# Engineering a nanobody against a 4Fe-4S ferredoxin-type protein

A loop proline, its ring touched by a tyrosine and a tryptophan of the starting nanobody, was the landmark of this site on the target, a 4Fe-4S ferredoxin-type domain-containing protein. All structures and effects on binding were computed, and none was measured.

Target sequence: MNSQEIKIIAGKLGADLCGITHVDRFKNAPPGFNPTDIYSKCKSVIVFAKRFPSGSLSAENSIPYTLVRDVIIQEVDRLCIEFFQILEDLGIEAVPIPSSDPSEYWEAENQYARGILSLRHAGYLAGLGLLGKNTLLINEKYGNMIQMGAVLVDIELESDPIADYKVCSEGCRLCLDSCPQQALNGETVNQKLCRPLSNFITERGFNIVKCHVCRTVCPHVLGNSKK

Starting nanobody sequence: EVQLQASGGGFVQPGGSLRLSCAASGADVRDWDGGWFRQAPGKEREFVSAIEGDDGGDHYYADSVKGRFTISRDNSKNTVYLQMNSLRAEDTATYYCAWAKEYEGWGFEIYWGQGTQVTVSS

The predicted pose of the binder on its target:
Amino acid sequence: MNSQEIKIIAGKLGADLCGITHVDRFKNAPPGFNPTDIYSKCKSVIVFAKRFPSGSLSAENSIPYTLVRDVIIQEVDRLCIEFFQILEDLGIEAVPIPSSDPSEYWEAENQYARGILSLRHAGYLAGLGLLGKNTLLINEKYGNMIQMGAVLVDIELESDPIADYKVCSEGCRLCLDSCPQQALNGETVNQKLCRPLSNFITERGFNIVKCHVCRTVCPHVLGNSKK
Amino acid sequence: EVQLQASGGGFVQPGGSLRLSCAASGADVRDWDGGWFRQAPGKEREFVSAIEGDDGGDHYYADSVKGRFTISRDNSKNTVYLQMNSLRAEDTATYYCAWAKEYEGWGFEIYWGQGTQVTVSS
Repeated sequence: MNSQEIKIIAGKLGADLCGITHVDRFKNAPPGFNPTDIYSKCKSVIVFAKRFPSGSLSAENSIPYTLVRDVIIQEVDRLCIEFFQILEDLGIEAVPIPSSDPSEYWEAENQYARGILSLRHAGYLAGLGLLGKNTLLINEKYGNMIQMGAVLVDIELESDPIADYKVCSEGCRLCLDSCPQQALNGETVNQKLCRPLSNFITERGFNIVKCHVCRTVCPHVLGNSKK
Repeated sequence: EVQLQASGGGFVQPGGSLRLSCAASGADVRDWDGGWFRQAPGKEREFVSAIEGDDGGDHYYADSVKGRFTISRDNSKNTVYLQMNSLRAEDTATYYCAWAKEYEGWGFEIYWGQGTQVTVSS
């Protein structure tokens, strides 16, 4: 089983993107949040993504974007499980990573959650794109409108090269200045400031995402393709 | 194991001064950010002041304490200080120190001290 065969499988399962990275590229992750902290035999990380349909950004309220985000997360998780099952049938030991929740890490004072694996960094390390000042992975073809998942495997796979194009001009501040919560600093998001909008709870108890400004204002929201 | 020892709290009259200190052991915090938070009874913990870990580290203050409180650090002692002047009854709270390590966009880890009581009353 090689990297090319892995990518063919991912494509047949409906992935819009697939990249591969060796675990050694994760050396800068916090202690306890490396691939080998999840699965000690891990040698390679397979990162895949599905695109968000862009029409959700044009709606006059938050419900269409919330629907798209929630369903695409579920589709990535389903793809992840199907991929994991195929790998097991081929005799490859593998561990699936959730695309979003659940996660256990919670620092209450800062309302700070962290997944067991940083998927935006995994995508960067797997050559799927570059990290923008809005903290999102920006893919050349699909821009910042992607949702990622991952599978950890116990086999050596050839890593994809780190992407070498440019996504943020040195002087661009559109996402930083436009954020209604002033939650962005160019490297990280202040989750406590962002959370009142990104995890808004209605009076009836529904969780909706009331904001996607940092995606929408970005010149690379849809990648390098002409609109 | 990172451990934080906070001290310097006490009972003081309005207009008085106190100096809080918070020493870290179990790690070299030279590159870490140091900070102070406080919590009055029945209220949420709130930010007071922070100082960044690099040699030219910036200082930050909540609006309610600007001009009255001064944060500083001594890297040779792994210690952050809060000089509190012109104290008011509203400054009465348990003061918590914190040290945070940044992982350059990957995340951060924050360690909290026990807390030290500051009571401002006539």

Numbering is sequential along each chain and follows no antibody scheme. In the binder's CDR3 loop, Y103 and W106 met that proline, target P30, while binder E109 formed a salt bridge with target R114. From the framework, R45 paired with the target's own E109.

## Trial 1: G105D

With G105D in place, the starting design was predicted to remain by far the better binder. The backbone of G105, in CDR3, had hydrogen-bonded to target R120, but the variant could not be placed reliably. Aspartate adds charge and restricts the backbone, which the loop may have tolerated poorly in this sequence context.

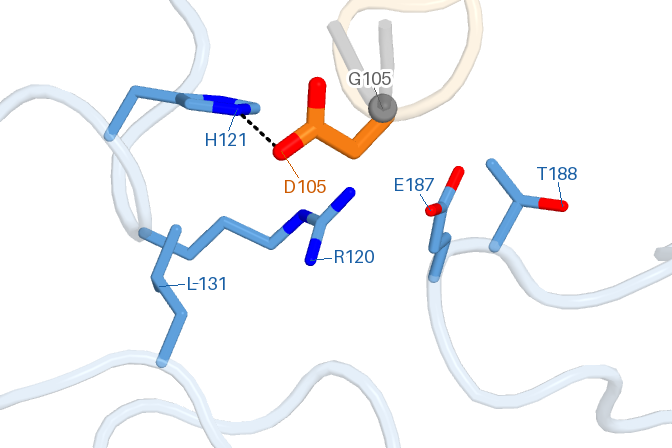
G105D near target R120, H121 and E187, with the old side chain gray, the new one orange and target residues blue. The close-ups each come from a single predicted structure, whose polar contacts are dashed; a bond that most other predictions lack is treated as absent in the text.

## Trial 2: E102D/G105D/E109I

Binding was modelled for E102D/G105D/E109I, and the result was a gain over the starting design. All three substitutions, each in CDR3, were carried forward.

Binder position 109 traded its salt bridge for packing against target P30, F33 and R114, plausibly because isoleucine suits proline and phenylalanine rings. Binder D105 kept the backbone hydrogen bond to target R120 and rested against E187, while position 102 made no lasting contact before or after. Binder V2 and Y111 gained contact with target P31, although binder W106 lost target F26 and L125, and binder F108 lost target N110. No single substitution could be credited, but G105D was evidently tolerated in this company.

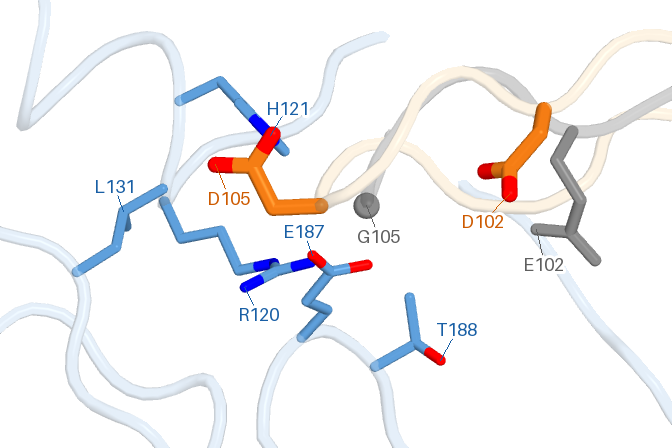
G105D and E102D, with target R120, H121, E187 and T188.

## Trial 3: Y103F/I109V/Y111R

Against the target, Y103F/I109V/Y111R made for a far worse predicted binder than the best design so far, with no dependable binding mode. These CDR3 residues had gathered around target P30 and P31, with Y111 hydrogen-bonded to the P31 backbone. The lost hydroxyl, the shorter aliphatic chain or the new charge could each have disturbed that fit.

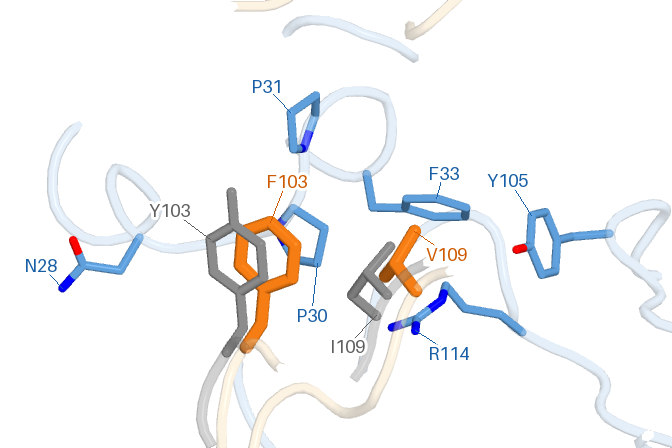
Y103F and I109V, with target P30, P31, F33 and R114.

## Trial 4: A27I/W106T/I109D

When A27I/W106T/I109D was applied, the best design so far kept a wide lead in predicted binding. A27, in CDR1, had made no regular contact, whereas binder W106 had lain against target A29, P30, S118 and H121. The variant's placement was uncertain, perhaps because it both removed a large ring and put a charge where isoleucine had met nonpolar surface.

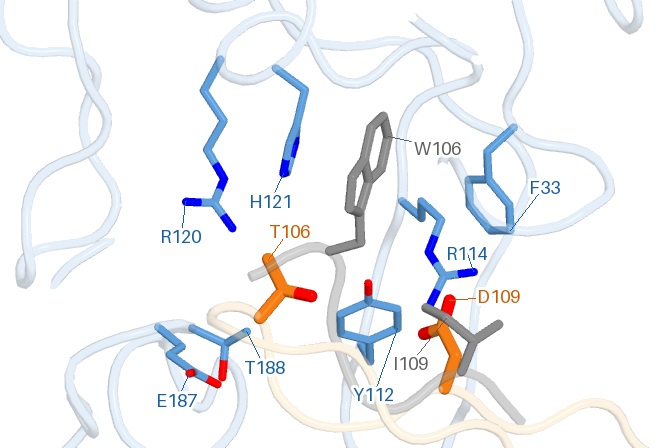
W106T and I109D overlaid on the earlier design's pose, with target F33, R114 and H121.

## Trial 5: D105G/W106F/I109Q

Modelling D105G/W106F/I109Q gave a large loss of binding relative to the best design so far, and no convincing complex. The substitutions removed the side chain that had met target E187, shrank the ring beside P30 and made the partner of target F33 polar. Their separate costs could not be resolved here.

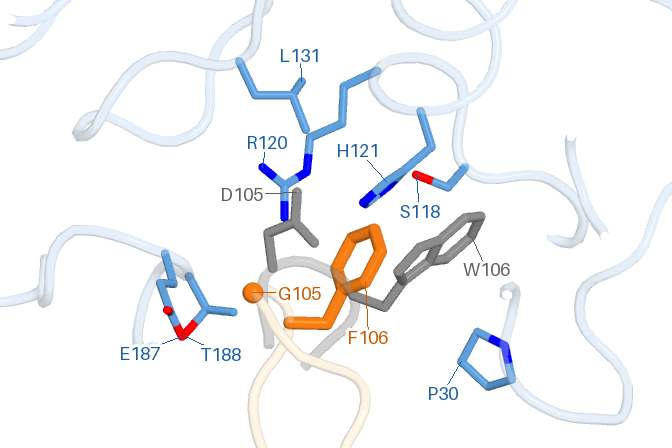
W106F and D105G overlaid on the earlier design's pose, with target P30, S118, R120 and E187.

## Trial 6: W106H

W106H made for a much weaker predicted binder than the best design so far, and its position on the target was unresolved. Histidine is aromatic but smaller and more polar than tryptophan, so it probably could not cover the surface running from target A29 and P30 to S118 and H121.

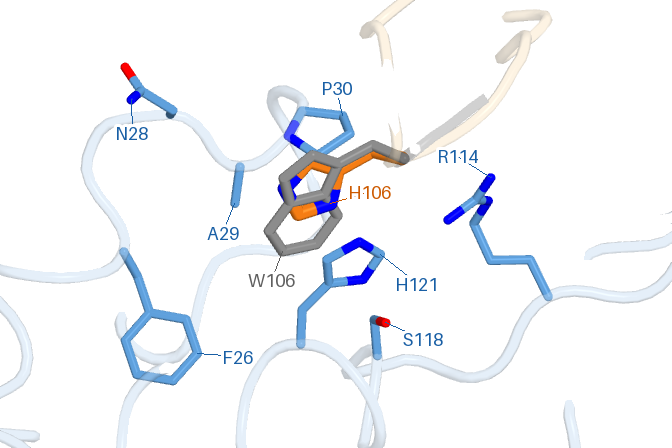
W106H among target A29, P30, S118 and H121.

## Trial 7: D105Y/G107R/I109V

Set against D105Y/G107R/I109V, the best design so far was expected to bind far better. Binder G107, in CDR3, had only grazed target T188, and binder D105 had sat by target R120 and E187. Bulky replacements may have crowded the loop while valine offered less packing surface, but no trustworthy complex emerged to confirm this.

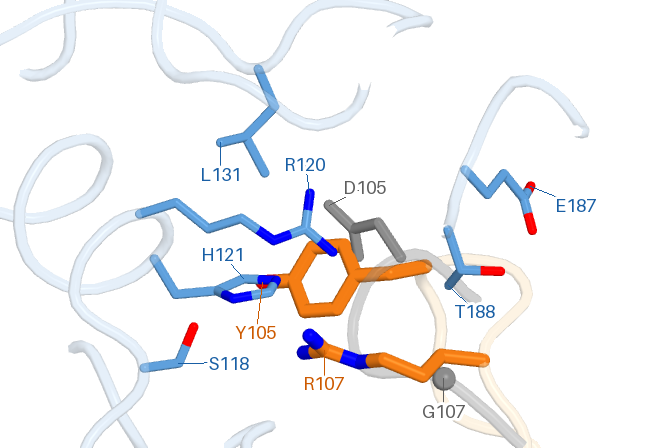
D105Y and G107R overlaid on the earlier design's pose, with target R120, E187 and T188.

## Trial 8: E104K

Binding was computed for E104K, and the result was near parity with the best design so far, so the substitution was not kept. Glutamate and lysine at this CDR3 position both merely brushed target E187 and T188. Elsewhere, framework W112 gained a hydrogen bond to target E107. A positive charge near E187 might seem attractive, but the contact was probably too glancing to matter.

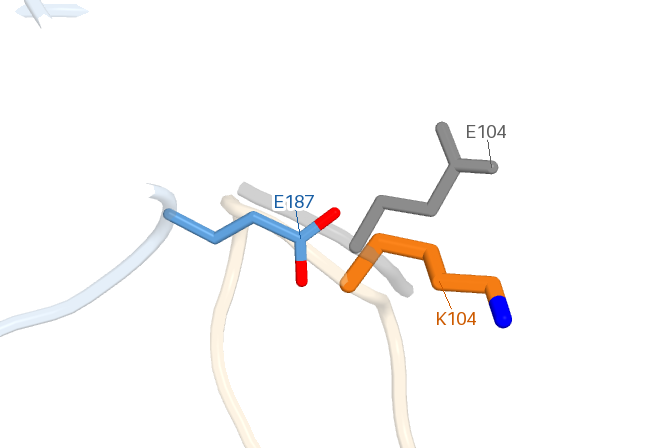
E104K beside target E187.

## Trial 9: G57D/D105G/I109E

G57D/D105G/I109E made for a far poorer predicted binder than the best design so far, with no reliable placement. G57, in CDR2, had lacked a consistent target partner. The other two substitutions restored starting residues, presumably forfeiting packing against target E187, P30 and F33. Those residues had supported a complex in the starting design, however, so the contacts explained the result only partly.

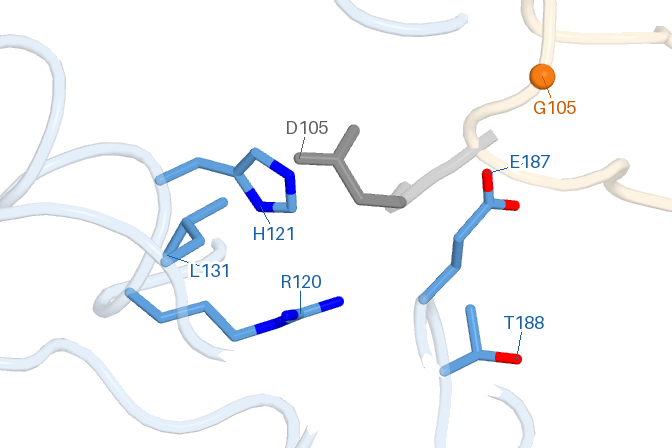
D105G overlaid on the earlier design's pose, with target R120, H121 and E187.

## Trial 10: Y103V

After Y103V, the best design so far remained much the stronger binder by prediction, and the variant found no well-defined position. Binder Y103 had leaned on target P30 and P31. Aromatic rings pack well against proline, and the short, branched valine likely lacked the reach and flat face to do the same.

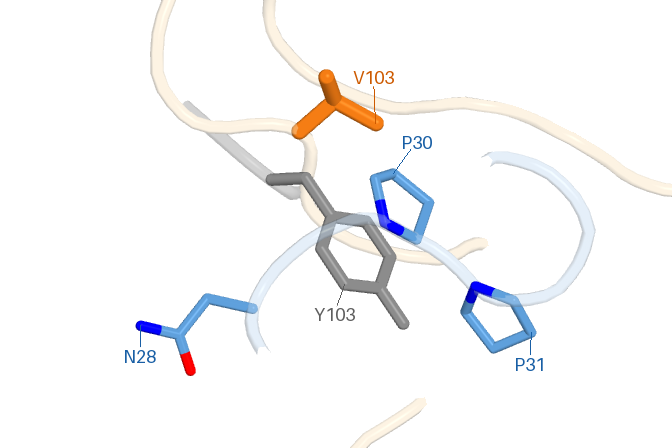
Y103V overlaid on the earlier design's pose, with target N28, P30 and P31.

## Trial 11: W106F

For W106F alone, computed binding fell steeply relative to the best design so far, leaving the complex in doubt. Because nonpolar phenylalanine fared poorly just as histidine had, polarity alone was an unlikely explanation. The surface between target P30 and H121 seemed to need tryptophan's larger double ring.

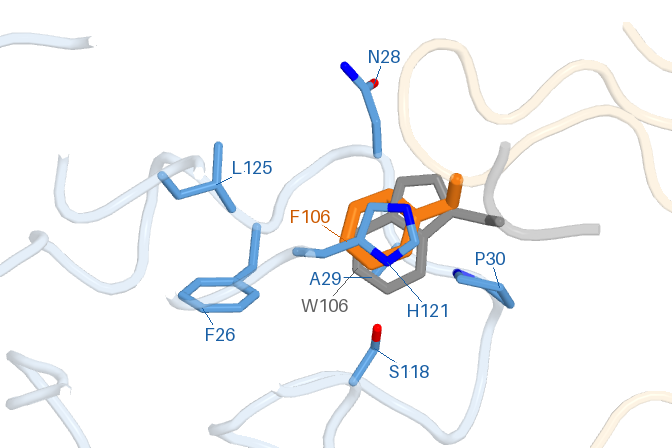
W106F among target A29, P30, S118 and H121.

## Trial 12: I110T

I110T made for a worse predicted binder than the best design so far. Binder I110, in CDR3, had only skimmed target Y105 and E107. Threonine hydrogen-bonded to E107 and, through its backbone, to Y105, so the contacts did not explain the loss. New hydrogen bonds do not always repay the cost of displacing water.

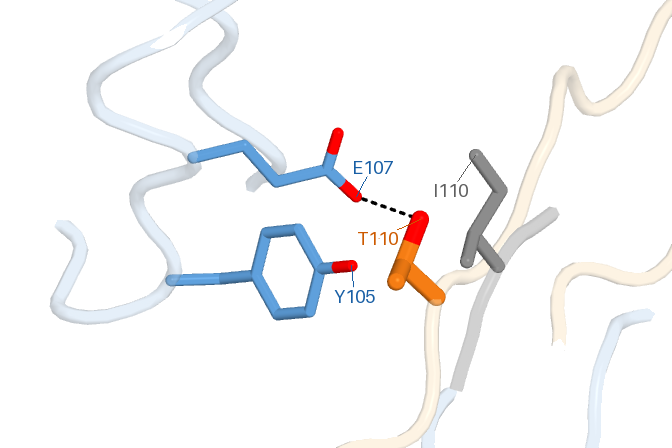
I110T beside target Y105 and E107.

## Trial 13: I110R

With I110R in place, the best design so far was outperformed by a wide margin in predicted binding, and the substitution was carried forward. Arginine turned a marginal contact into a salt bridge with target E107, suggesting that a long, positive side chain suited this acidic edge.

The surroundings adjusted too. Binder F37 gained packing on target E109, binder W106 reached target F33, and binder W112 hydrogen-bonded to target Y105, while binder I109 lost contact with target R114.

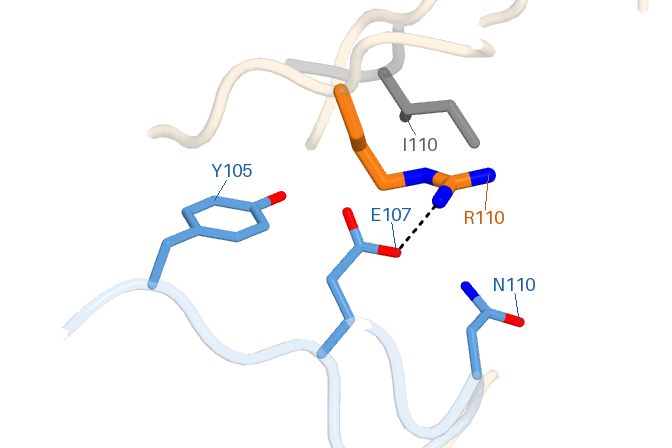
I110R beside target Y105, E107 and N110.

## Trial 14: G56S/D58T/K101R

Binding was modelled for G56S/D58T/K101R, and the result was a large loss relative to the best design so far. Neither the old nor the new residues, at 56 and 58 in CDR2 and 101 in CDR3, touched the target consistently. Yet the nanobody shifted: its F37 and R45 lost their packing and salt bridge with target E109, and its W106 parted from target F33. The effect was presumably indirect, perhaps through loop shape.

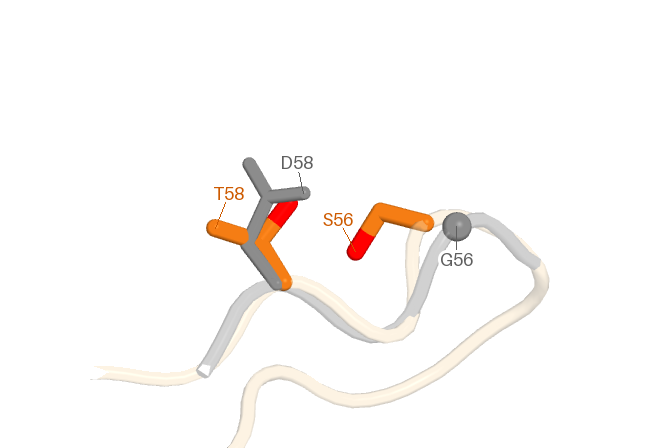
D58T and G56S, with the old binder overlaid on the new pose and no target residue near enough to draw.

## The final design

The best design overall came from trial 13. It carried E102D/G105D/E109I/I110R and was predicted to bind far better than the starting nanobody, through a confidently modelled interface.

Final sequence: EVQLQASGGGFVQPGGSLRLSCAASGADVRDWDGGWFRQAPGKEREFVSAIEGDDGGDHYYADSVKGRFTISRDNSKNTVYLQMNSLRAEDTATYYCAWAKDYEDWGFIRYWGQGTQVTVSS

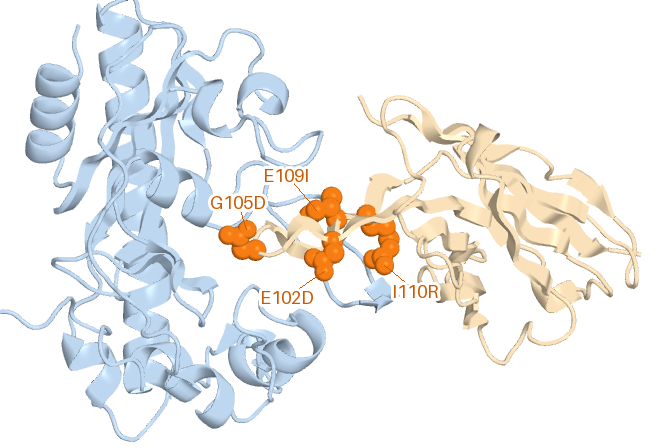
The whole final complex, with the target pale blue, the binder pale orange and side chains that differ from the start as orange spheres.

## What this target wanted from a binder

The predictions favored aromatic and nonpolar CDR3 residues around target P30, P31 and F33. Single substitutions supported tryptophan at binder position 106 and tyrosine at 103, while isoleucine at 109 and tyrosine at 111 were supported only by combined changes. At the acidic edge they favored positive partners, with binder R110 meeting target E107 and framework R45 meeting target E109. Binder F37 and W112 packed alongside, and the backbone of binder D105 held target R120.

The predictions disfavored smaller rings at binder position 106, valine at 103, threonine at 110, and aspartate at 105 without its accompanying substitutions. Reversing the charge at 104 made little difference, but changing 56, 58 and 101 together was costly, so lack of target contact did not make a group of positions safe to alter.